# Variants of an antibody Fv against UniProt O74797

Target, UniProt O74797: MGKFALNLNAELTGVKNLAPKDEESFYYAFKVQCSGCREIHDNAIEISRSETHSIPGSKGEANLIWTCKNCRKTCSFVIEGPFSPYNDSQETKKVLVLECRGCELVEFIPQGEWIANGAESNTLFDEIVLEDDWYDYDENASSEVSITNLEWSISKA

Starting Fv, numbered sequentially along each chain: VH: QLQLQESGPGLVKPSETLTLTCTVSGGSISSSSYYWVWIRQPPGKGLEWIGSIYHSGRTWYNPSLKSRVTVSVDTSKNQFSLKLNSVAATDTALYYCARYIGFQFTADSYFDYWGQGTLVTVSS VL: QSALTQPASVSGSPGQSITISCTGTSKDVGRWNFVSWYQQHPGKAPELMIYQVSNKPSGVSDRFSGSKSGNTASLTISGLQAEDEADYYCSSYAMVHNWVFGGGTKLTVL

The two are predicted to dock like this:
């Protein structure tokens, strides 16, 4: 059993409060490594706060129960606490914590839609895609905005 | 032994609502491992995923149909249903129910059981 | 139109090999190794031939094989036989329990 932190370092220009668009229903995608057989699986897993599954042989629950294809070990994943909105441009910040049993998180895939506000204008950007650098225009601030140089990392929490 | 069987009207008028029901036998719809699915096939055309449901009632829909579609489950009758509002001629299709094993229970997820399909014609 | 692009038809003679392509995007075929192929004979429901890109369920002939490169998956049928004449569909996981299908390919055995 181990806790993992998802960390972000990104260059924010003209925006603040970068976060998943709908945190309760958002699906976080991770590549994982089985702790039993050490296999890194070619398909990512998707973990959401909105899913609850019983842990086999336990009264506990998890957001995802996953079975390793190679060694058949059962893994469980629990999202702990909220996503912390990212504001500290060009600084590495812990944004999410997960408790994982049987597997380790090795890579985050930033799929899905993200949300942010104009730093001074509070203009809403609610269709942000982070798989590459993101650029847009803030009509209320009459300026370009961007989220660039994204570096996602995973560390032991 | 698991069998899925679609039922419902074969003819629906334009702008009306299509309702179909899938009855599951030889297994339980309340199984935690499976997701239940509606898929359709217009005449001479390919397959289109409509939506899925888990026994808890949680649903997922094809974005192109989301505004018109509702999928529901009745665990006491071992059934799940499709409702498609405001139908048009382009909704004429063979409608299948199916299931898949959730990837949280196996790495090998695919649609393993299909109903035989029911033809729905939208015509005035 | 379907989310995954397949050729409308492919033909071959008995004993030949043919390949059916299935092109998606970086958010489905390109991202996920949850690509399946289904064979559908007239009047019947689709049957699973390939899952997880290249795996075969029990009972599927070794003549069928699957592969993927980038955003394109391929089904290859070697040693074509008359009973292989059918419609073939690919499917891919897209995300968040969403699935997409190909438009289908009619295979004719000459």
């Amino acid at each position: 059993m181990g806790k993992f932190a998802l960390n972000l370092n990104a260059e924010l220009t003209g925006v603040k409060n970068l976060a998943p668009k709908d945190e309760e229903s958002f699906y976080y995608a991770f590549k994982v490594q089985c702790s039993g057989c050490r296999e890194i699986h070619d398909n990512a897993i998707e973990i959401s706060r909105s899913e609850t599954h019983s842990i086999p042989g336990s009264k506990g629950e998890a957001n995802l129960i996953w079975t390793c294809k190679n060694c058949r070990k059962t893994c469980s994943f629990v999202i702990e606490g909220p996503f912390s909105p990212y504001n500290d441009s060009q600084e590495t910040k812990k944004v999410l914590v997960l408790e994982c049993r049987g597997c380790e998180l090795v890579e985050f895939i930033p799929q899905g839609e993200w949300i942010a506000n104009g730093a001074e204008s509070n203009t809403l950007f609610d269709e942000i895609v982070l798989e590459d650098d993101w650029y847009d225009y803030d009509e209320n601030a009459s300026s370009e905005v961007s989220i660039t140089n994204l570096e996602w990392s995973i560390s032991k929490a | 032994q698991l069998q899925l069987q679609e039922s419902g009207p074969g003819l629906v008028k334009p702008s009306e609502t299509l309702t179909l029901t899938c009855t599951v036998s030889g297994g339980s719809i309340s199984s935690s491992s499976y997701y239940w699915v509606w898929i359709r096939q217009p005449p001479g055309k390919g397959l289109e995923w409509i939506g899925s449901i888990y026994h808890s009632g949680r649903t997922w829909y094809n974005p192109s149909l989301k505004s018109r579609v509702t999928v529901s489950v009745d665990t006491s009758k071992n059934q799940f249903s499709l409702k498609l509002n405001s139908v048009a001629a382009t909704d004429t299709a063979l409608y299948y129910c199916a299931r898949y094993i959730g990837f949280q229970f196996t790495a090998d997820s695919y649609f393993d059981y299909w109903g035989q399909g029911t033809l729905v014609t939208v015509s005035s | 139109q379907s989310a995954l692009t397949q050729p409308a038809s492919v033909s071959g003679s008995p004993g030949q090999s043919i390949t059916i392509s299935c092109t998606g995007t970086s958010k489905d075929v390109g991202r996920w190794n949850f690509v399946s192929w289904y064979q559908q004979h007239p009047g019947k429901a689709p049957e699973l031939m390939i899952y997880q890109v290249s795996n075969k369920p029990s009972g599927v002939s070794d003549r069928f094989s699957g592969s993927k490169s980038g955003n394109t998956a391929s089904l290859t049928i070697s040693g074509l036989q008359a009973e292989d004449e059918a419609d073939y569909y690919c499917s891919s996981y897209a995300m968040v329990h969403n699935w997409v299908f190909g438009g289908g390919t009619k295979l004719t055995v000459l």

All structures and binding effects here were computed and would need checking by experiment.

## The VH loops and their VL neighbours

The first variant combined VH W60H/Q104Y with VL R31K. VH W60 had grazed target Y27, while VH Q104 lay against target L64 and shared a backbone hydrogen bond with target W66. VL R31 had hydrogen-bonded to target Q111 and formed a salt bridge with target E131. Predicted binding was sharply reduced, and no reliable pose emerged to show which mutation was responsible.

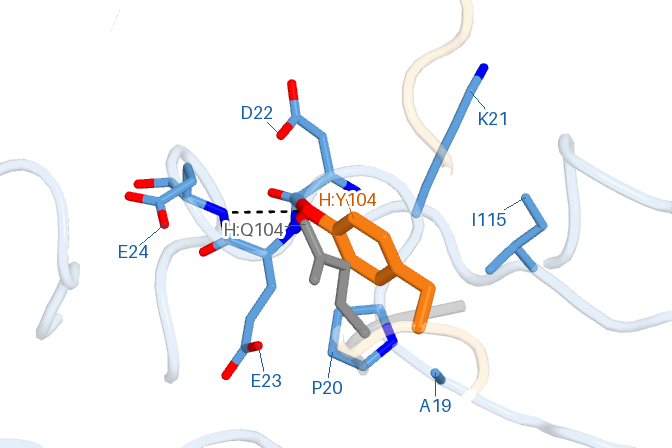
VH Q104Y near target A19–E24 and I115, with the old binder overlaid on the new pose (old side chain gray, new orange, target residues blue). Dashes in these pictures mark polar contacts in a single prediction; the description keeps to bonds found in a majority of the models.

Next came VH W60Y/F103W/A107G, also made from the starting design. VH W60 had only brushed target Y27, as had VH F103 with target E46 and W66, while VH A107 rested on target K69. Predicted binding improved, and this became the baseline. VH Y60 hydrogen-bonded to target Y27 and E51, VH W103 packed against target E46, and VH G107 hardly reached target K69. VL H97 lost its hydrogen bond to target E51. The new hydroxyl and larger ring plausibly tightened two loose contacts, though no mutation was tested alone.

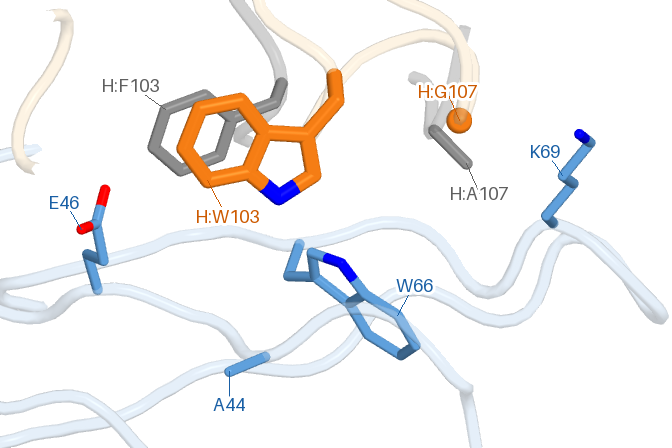
VH F103W/A107G with target A44, E46, W66 and K69.

VL M95N replaced a methionine lying against target Q111 and G112. It was predicted to be very harmful, and the complex could not be modelled with confidence. A polar amide may have been unable to satisfy its hydrogen bonds where methionine had packed.

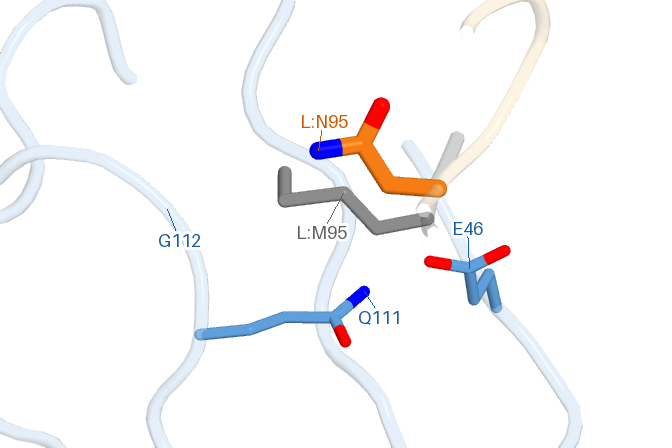
VL M95N beside target E46, Q111 and G112.

VH W103F/D108N shrank the ring on target E46 and neutralized the aspartate paired with target K69. The variant greatly underperformed in silico, with no dependable pose. Losing the salt bridge was a likely cause, although the smaller ring may have contributed.

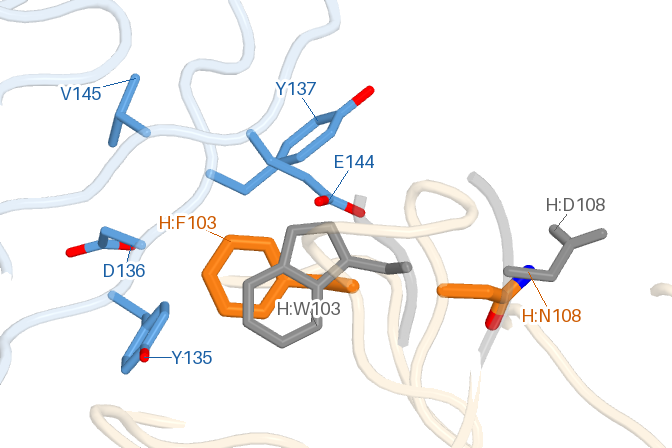
VH W103F/D108N near target Y135, D136, Y137, E144 and V145, with the old binder overlaid on the new pose.

VH Y60D removed the tyrosine that leaned on target Y27 and hydrogen-bonded to both it and target E51. This mutation was expected to hurt badly, and the Fv's placement became uncertain. Aspartate would remove the ring that tryptophan and tyrosine both offered, and probably put a repulsive charge near target E51.

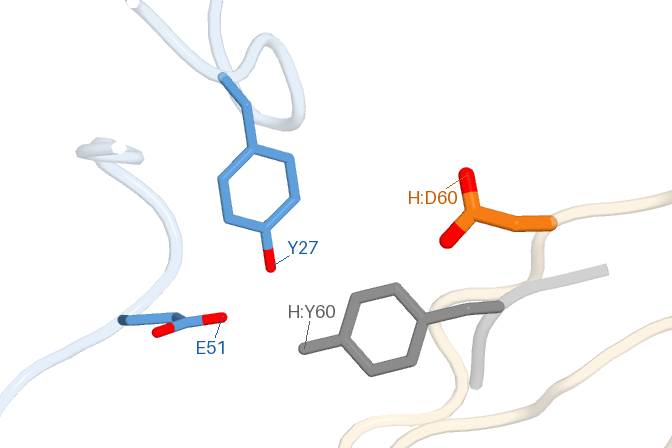
VH Y60D with target Y27 and E51.

## The surface around target E46

VL W32Y changed the CDR-L1 tryptophan spanning target N43, A44 and E46. The result was far inferior by the score and gave no trustworthy structure. This patch seemed to need the broad indole face, which a single ring could not match.

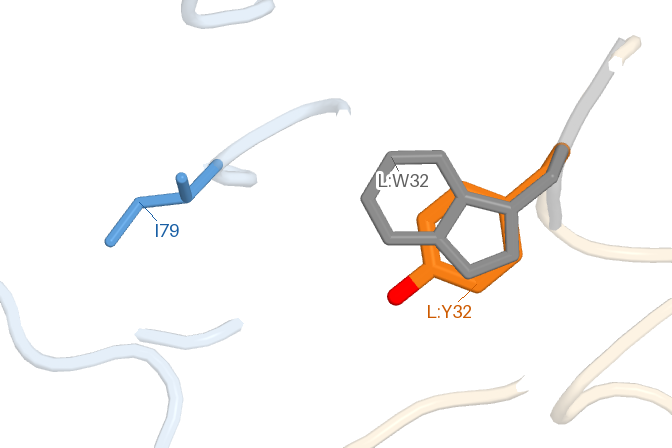
VL W32Y near target I79, with the old binder superimposed on the new pose.

VH W103F with VL W32F exchanged both tryptophans touching target E46 for phenylalanine. Predicted binding was greatly reduced, again without a convincing pose. The two effects could not be separated, but the result fitted a preference for the larger ring at VL 32.

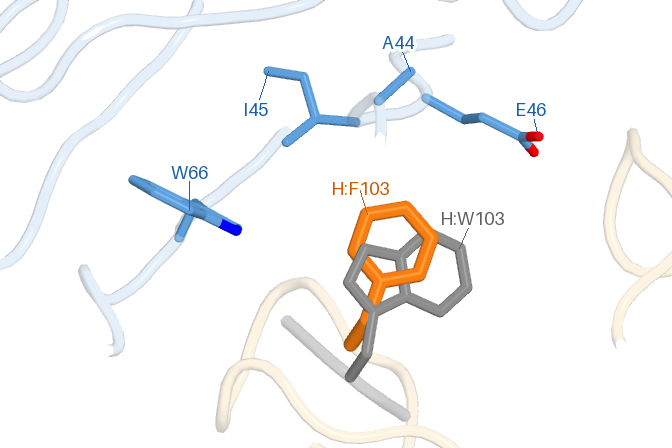
VH W103F with target A44, I45, E46 and W66.

VL M95G removed the side chain resting on target Q111 and G112. It outperformed the baseline in silico by a wide margin and was carried forward. The glycine only skimmed target E46, but elsewhere VH F105 gained a backbone hydrogen bond to target R72. Meanwhile VH Y60 let go of target Y27, and VL W32 of target N43. Since asparagine had fared poorly, merely losing methionine could not explain the gain. Glycine's minimal size or backbone freedom may have let the Fv settle differently.

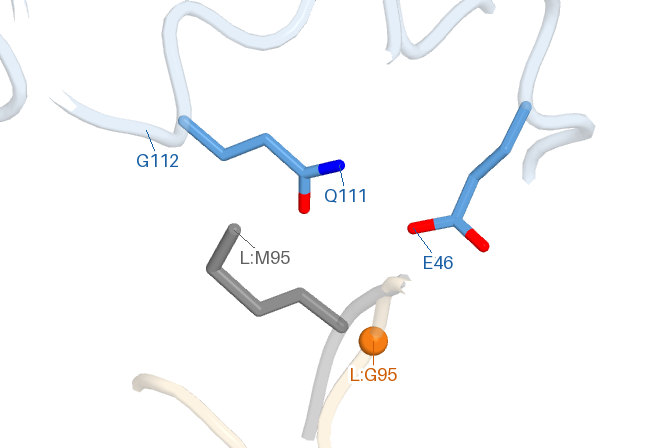
VL M95G beside target E46, Q111 and G112.

## The contacts at target Y27 and K69

VH D108E lengthened the acid paired with target K69, while VL H97F replaced a histidine lying on target Y27. Together they were predicted to be very harmful. VL F97 still met target Y27, but VH E108 made no stable target contact. VH W103 shifted from target E46 and L64 to N43, and VH Q104 lost the backbone hydrogen bond it had by then formed with target T67. The salt bridge probably depended on side-chain length as well as charge, although the phenylalanine could have shared the blame.

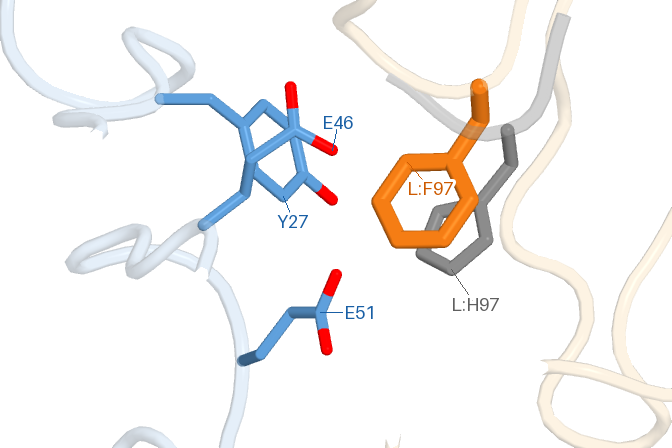
VL H97F with target Y27, E46 and E51.

VL Q52E/H97V altered a glutamine at the fringe of target N43 and K69, along with the histidine on target Y27. Predicted binding was reduced. VL E52 formed a salt bridge with target K69 and VL V97 stayed on target Y27. However, VH Q104 lost its backbone bond to target T67, and the VH F105 backbone switched from target R72 to T67. The added ion pair apparently did not offset the rearranged CDR-H3 or the missing ring.

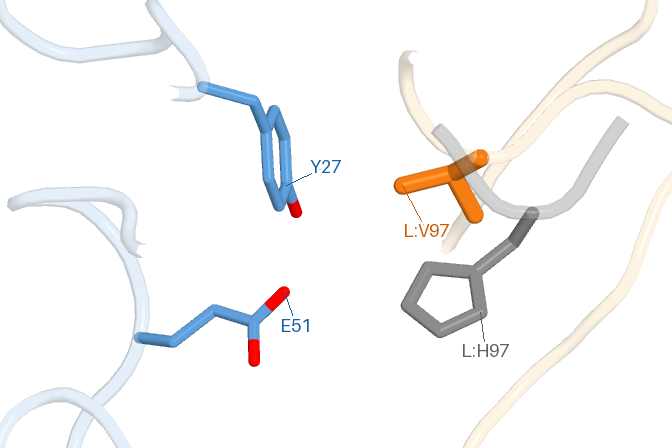
VL H97V with target Y27 and E51.

VL F34Y/H97Y put tyrosines in place of the rings touching target N43 and Y27, respectively. This variant was far superior by the score and became the baseline. Both tyrosines kept those partners, and VL N33 regained a hydrogen bond to target D42 seen in the starting design. Better ring packing or a steadier CDR-L1 may have helped, but the contacts explained little of so large a gain, and neither mutation could be credited alone.

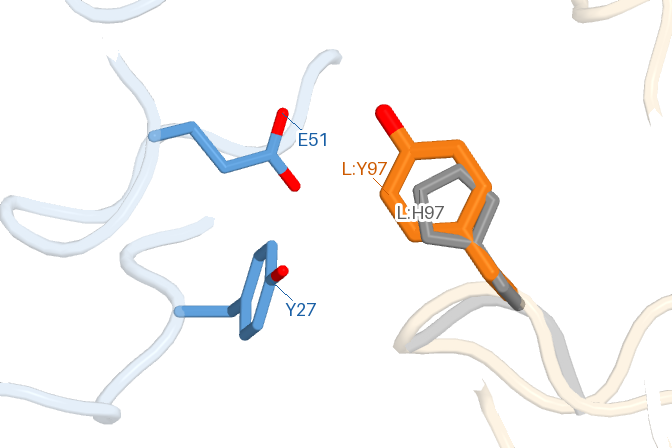
VL H97Y with target Y27 and E51.

## Target N43 and the nearby strands

VL Y34F/Y97D took the hydroxyl off the ring at target N43 and replaced the ring on target Y27 with an acid. The pair was expected to hurt severely and yielded no reliable pose. Earlier baselines had tolerated VL F34, so the likelier culprit was aspartate, which offers little surface to an aromatic neighbour.

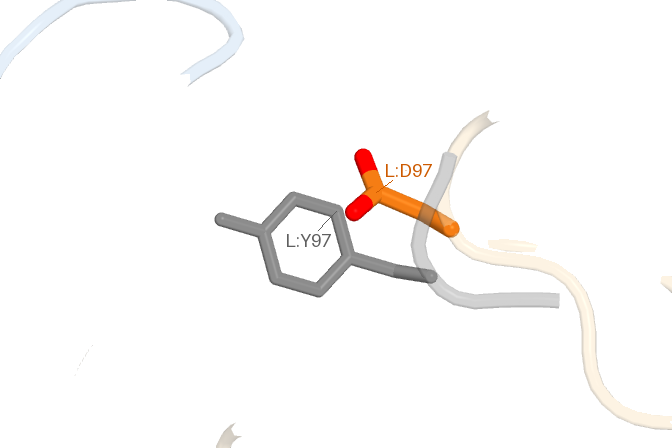
VL Y97D, with the old binder overlaid on the new pose and no target residue near enough to draw.

VL Y34F/Y93H paired the same reversion at target N43 with replacement of a tyrosine that both packed against and hydrogen-bonded to target E46. It underperformed badly in silico, leaving the binding geometry unresolved. Histidine was perhaps too short to do both jobs, though its effect was not isolated.

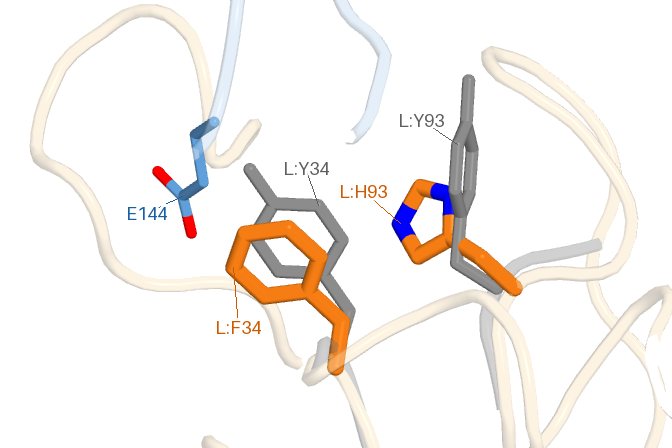
VL Y34F/Y93H near target E144, with the old binder superimposed on the new pose.

VH Q104A was combined with VL Y34F, again at target N43. The glutamine had lain across target L64 and W66, its backbone bonded to that of target T67. Predicted binding was steeply reduced, with no credible pose. Alanine could in principle keep the backbone bond, so lost side-chain packing, the missing VL hydroxyl or both probably mattered.

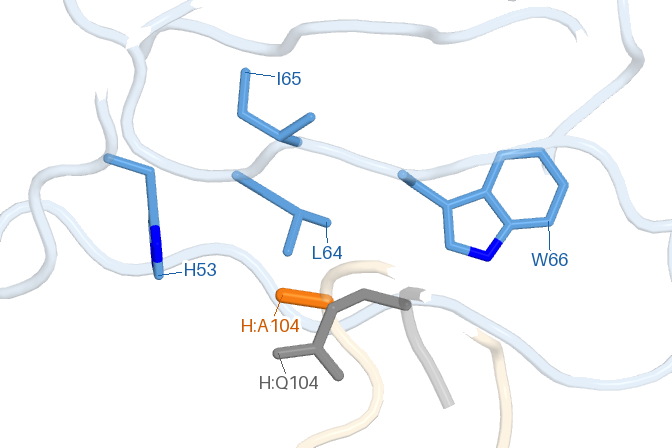
VH Q104A with target H53, L64, I65 and W66.

## The whole interface

The best design carried VH W60Y/F103W/A107G and VL F34Y/M95G/H97Y. Its predicted binding was greatly improved over the start, and its interface was modelled with confidence.

Final Fv: VH: QLQLQESGPGLVKPSETLTLTCTVSGGSISSSSYYWVWIRQPPGKGLEWIGSIYHSGRTYYNPSLKSRVTVSVDTSKNQFSLKLNSVAATDTALYYCARYIGWQFTGDSYFDYWGQGTLVTVSS VL: QSALTQPASVSGSPGQSITISCTGTSKDVGRWNYVSWYQQHPGKAPELMIYQVSNKPSGVSDRFSGSKSGNTASLTISGLQAEDEADYYCSSYAGVYNWVFGGGTKLTVL

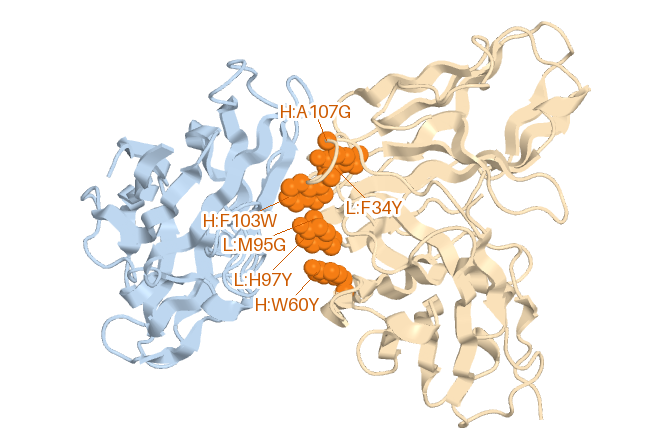
The final complex, with the target pale blue, the binder pale orange and side chains that differ from the start as orange spheres.

The predictions favored large aromatics around target N43–E46: tryptophans at VH 103 and VL 32, and tyrosines at VL 34 and 93. They also favored designs with tyrosine at VL 97 against target Y27, tyrosine at VH 60 bonding to target E51, and glycine at VL 95. In CDR-H3, the preferred arrangement kept VH Q104 on target L64 and W66, VH D108 paired with target K69, and backbone bonds to target T67 and R72. VH R58 and VL R31 supplied salt bridges to target E51 and E131, though neither was tested alone.

The clearest things to avoid were a smaller ring at VL 32, aspartate at VH 60 and asparagine at VL 95. Combined mutations also argued, less directly, against aspartate at VL 97 and against replacing VH Q104, VH D108 or VL Y93.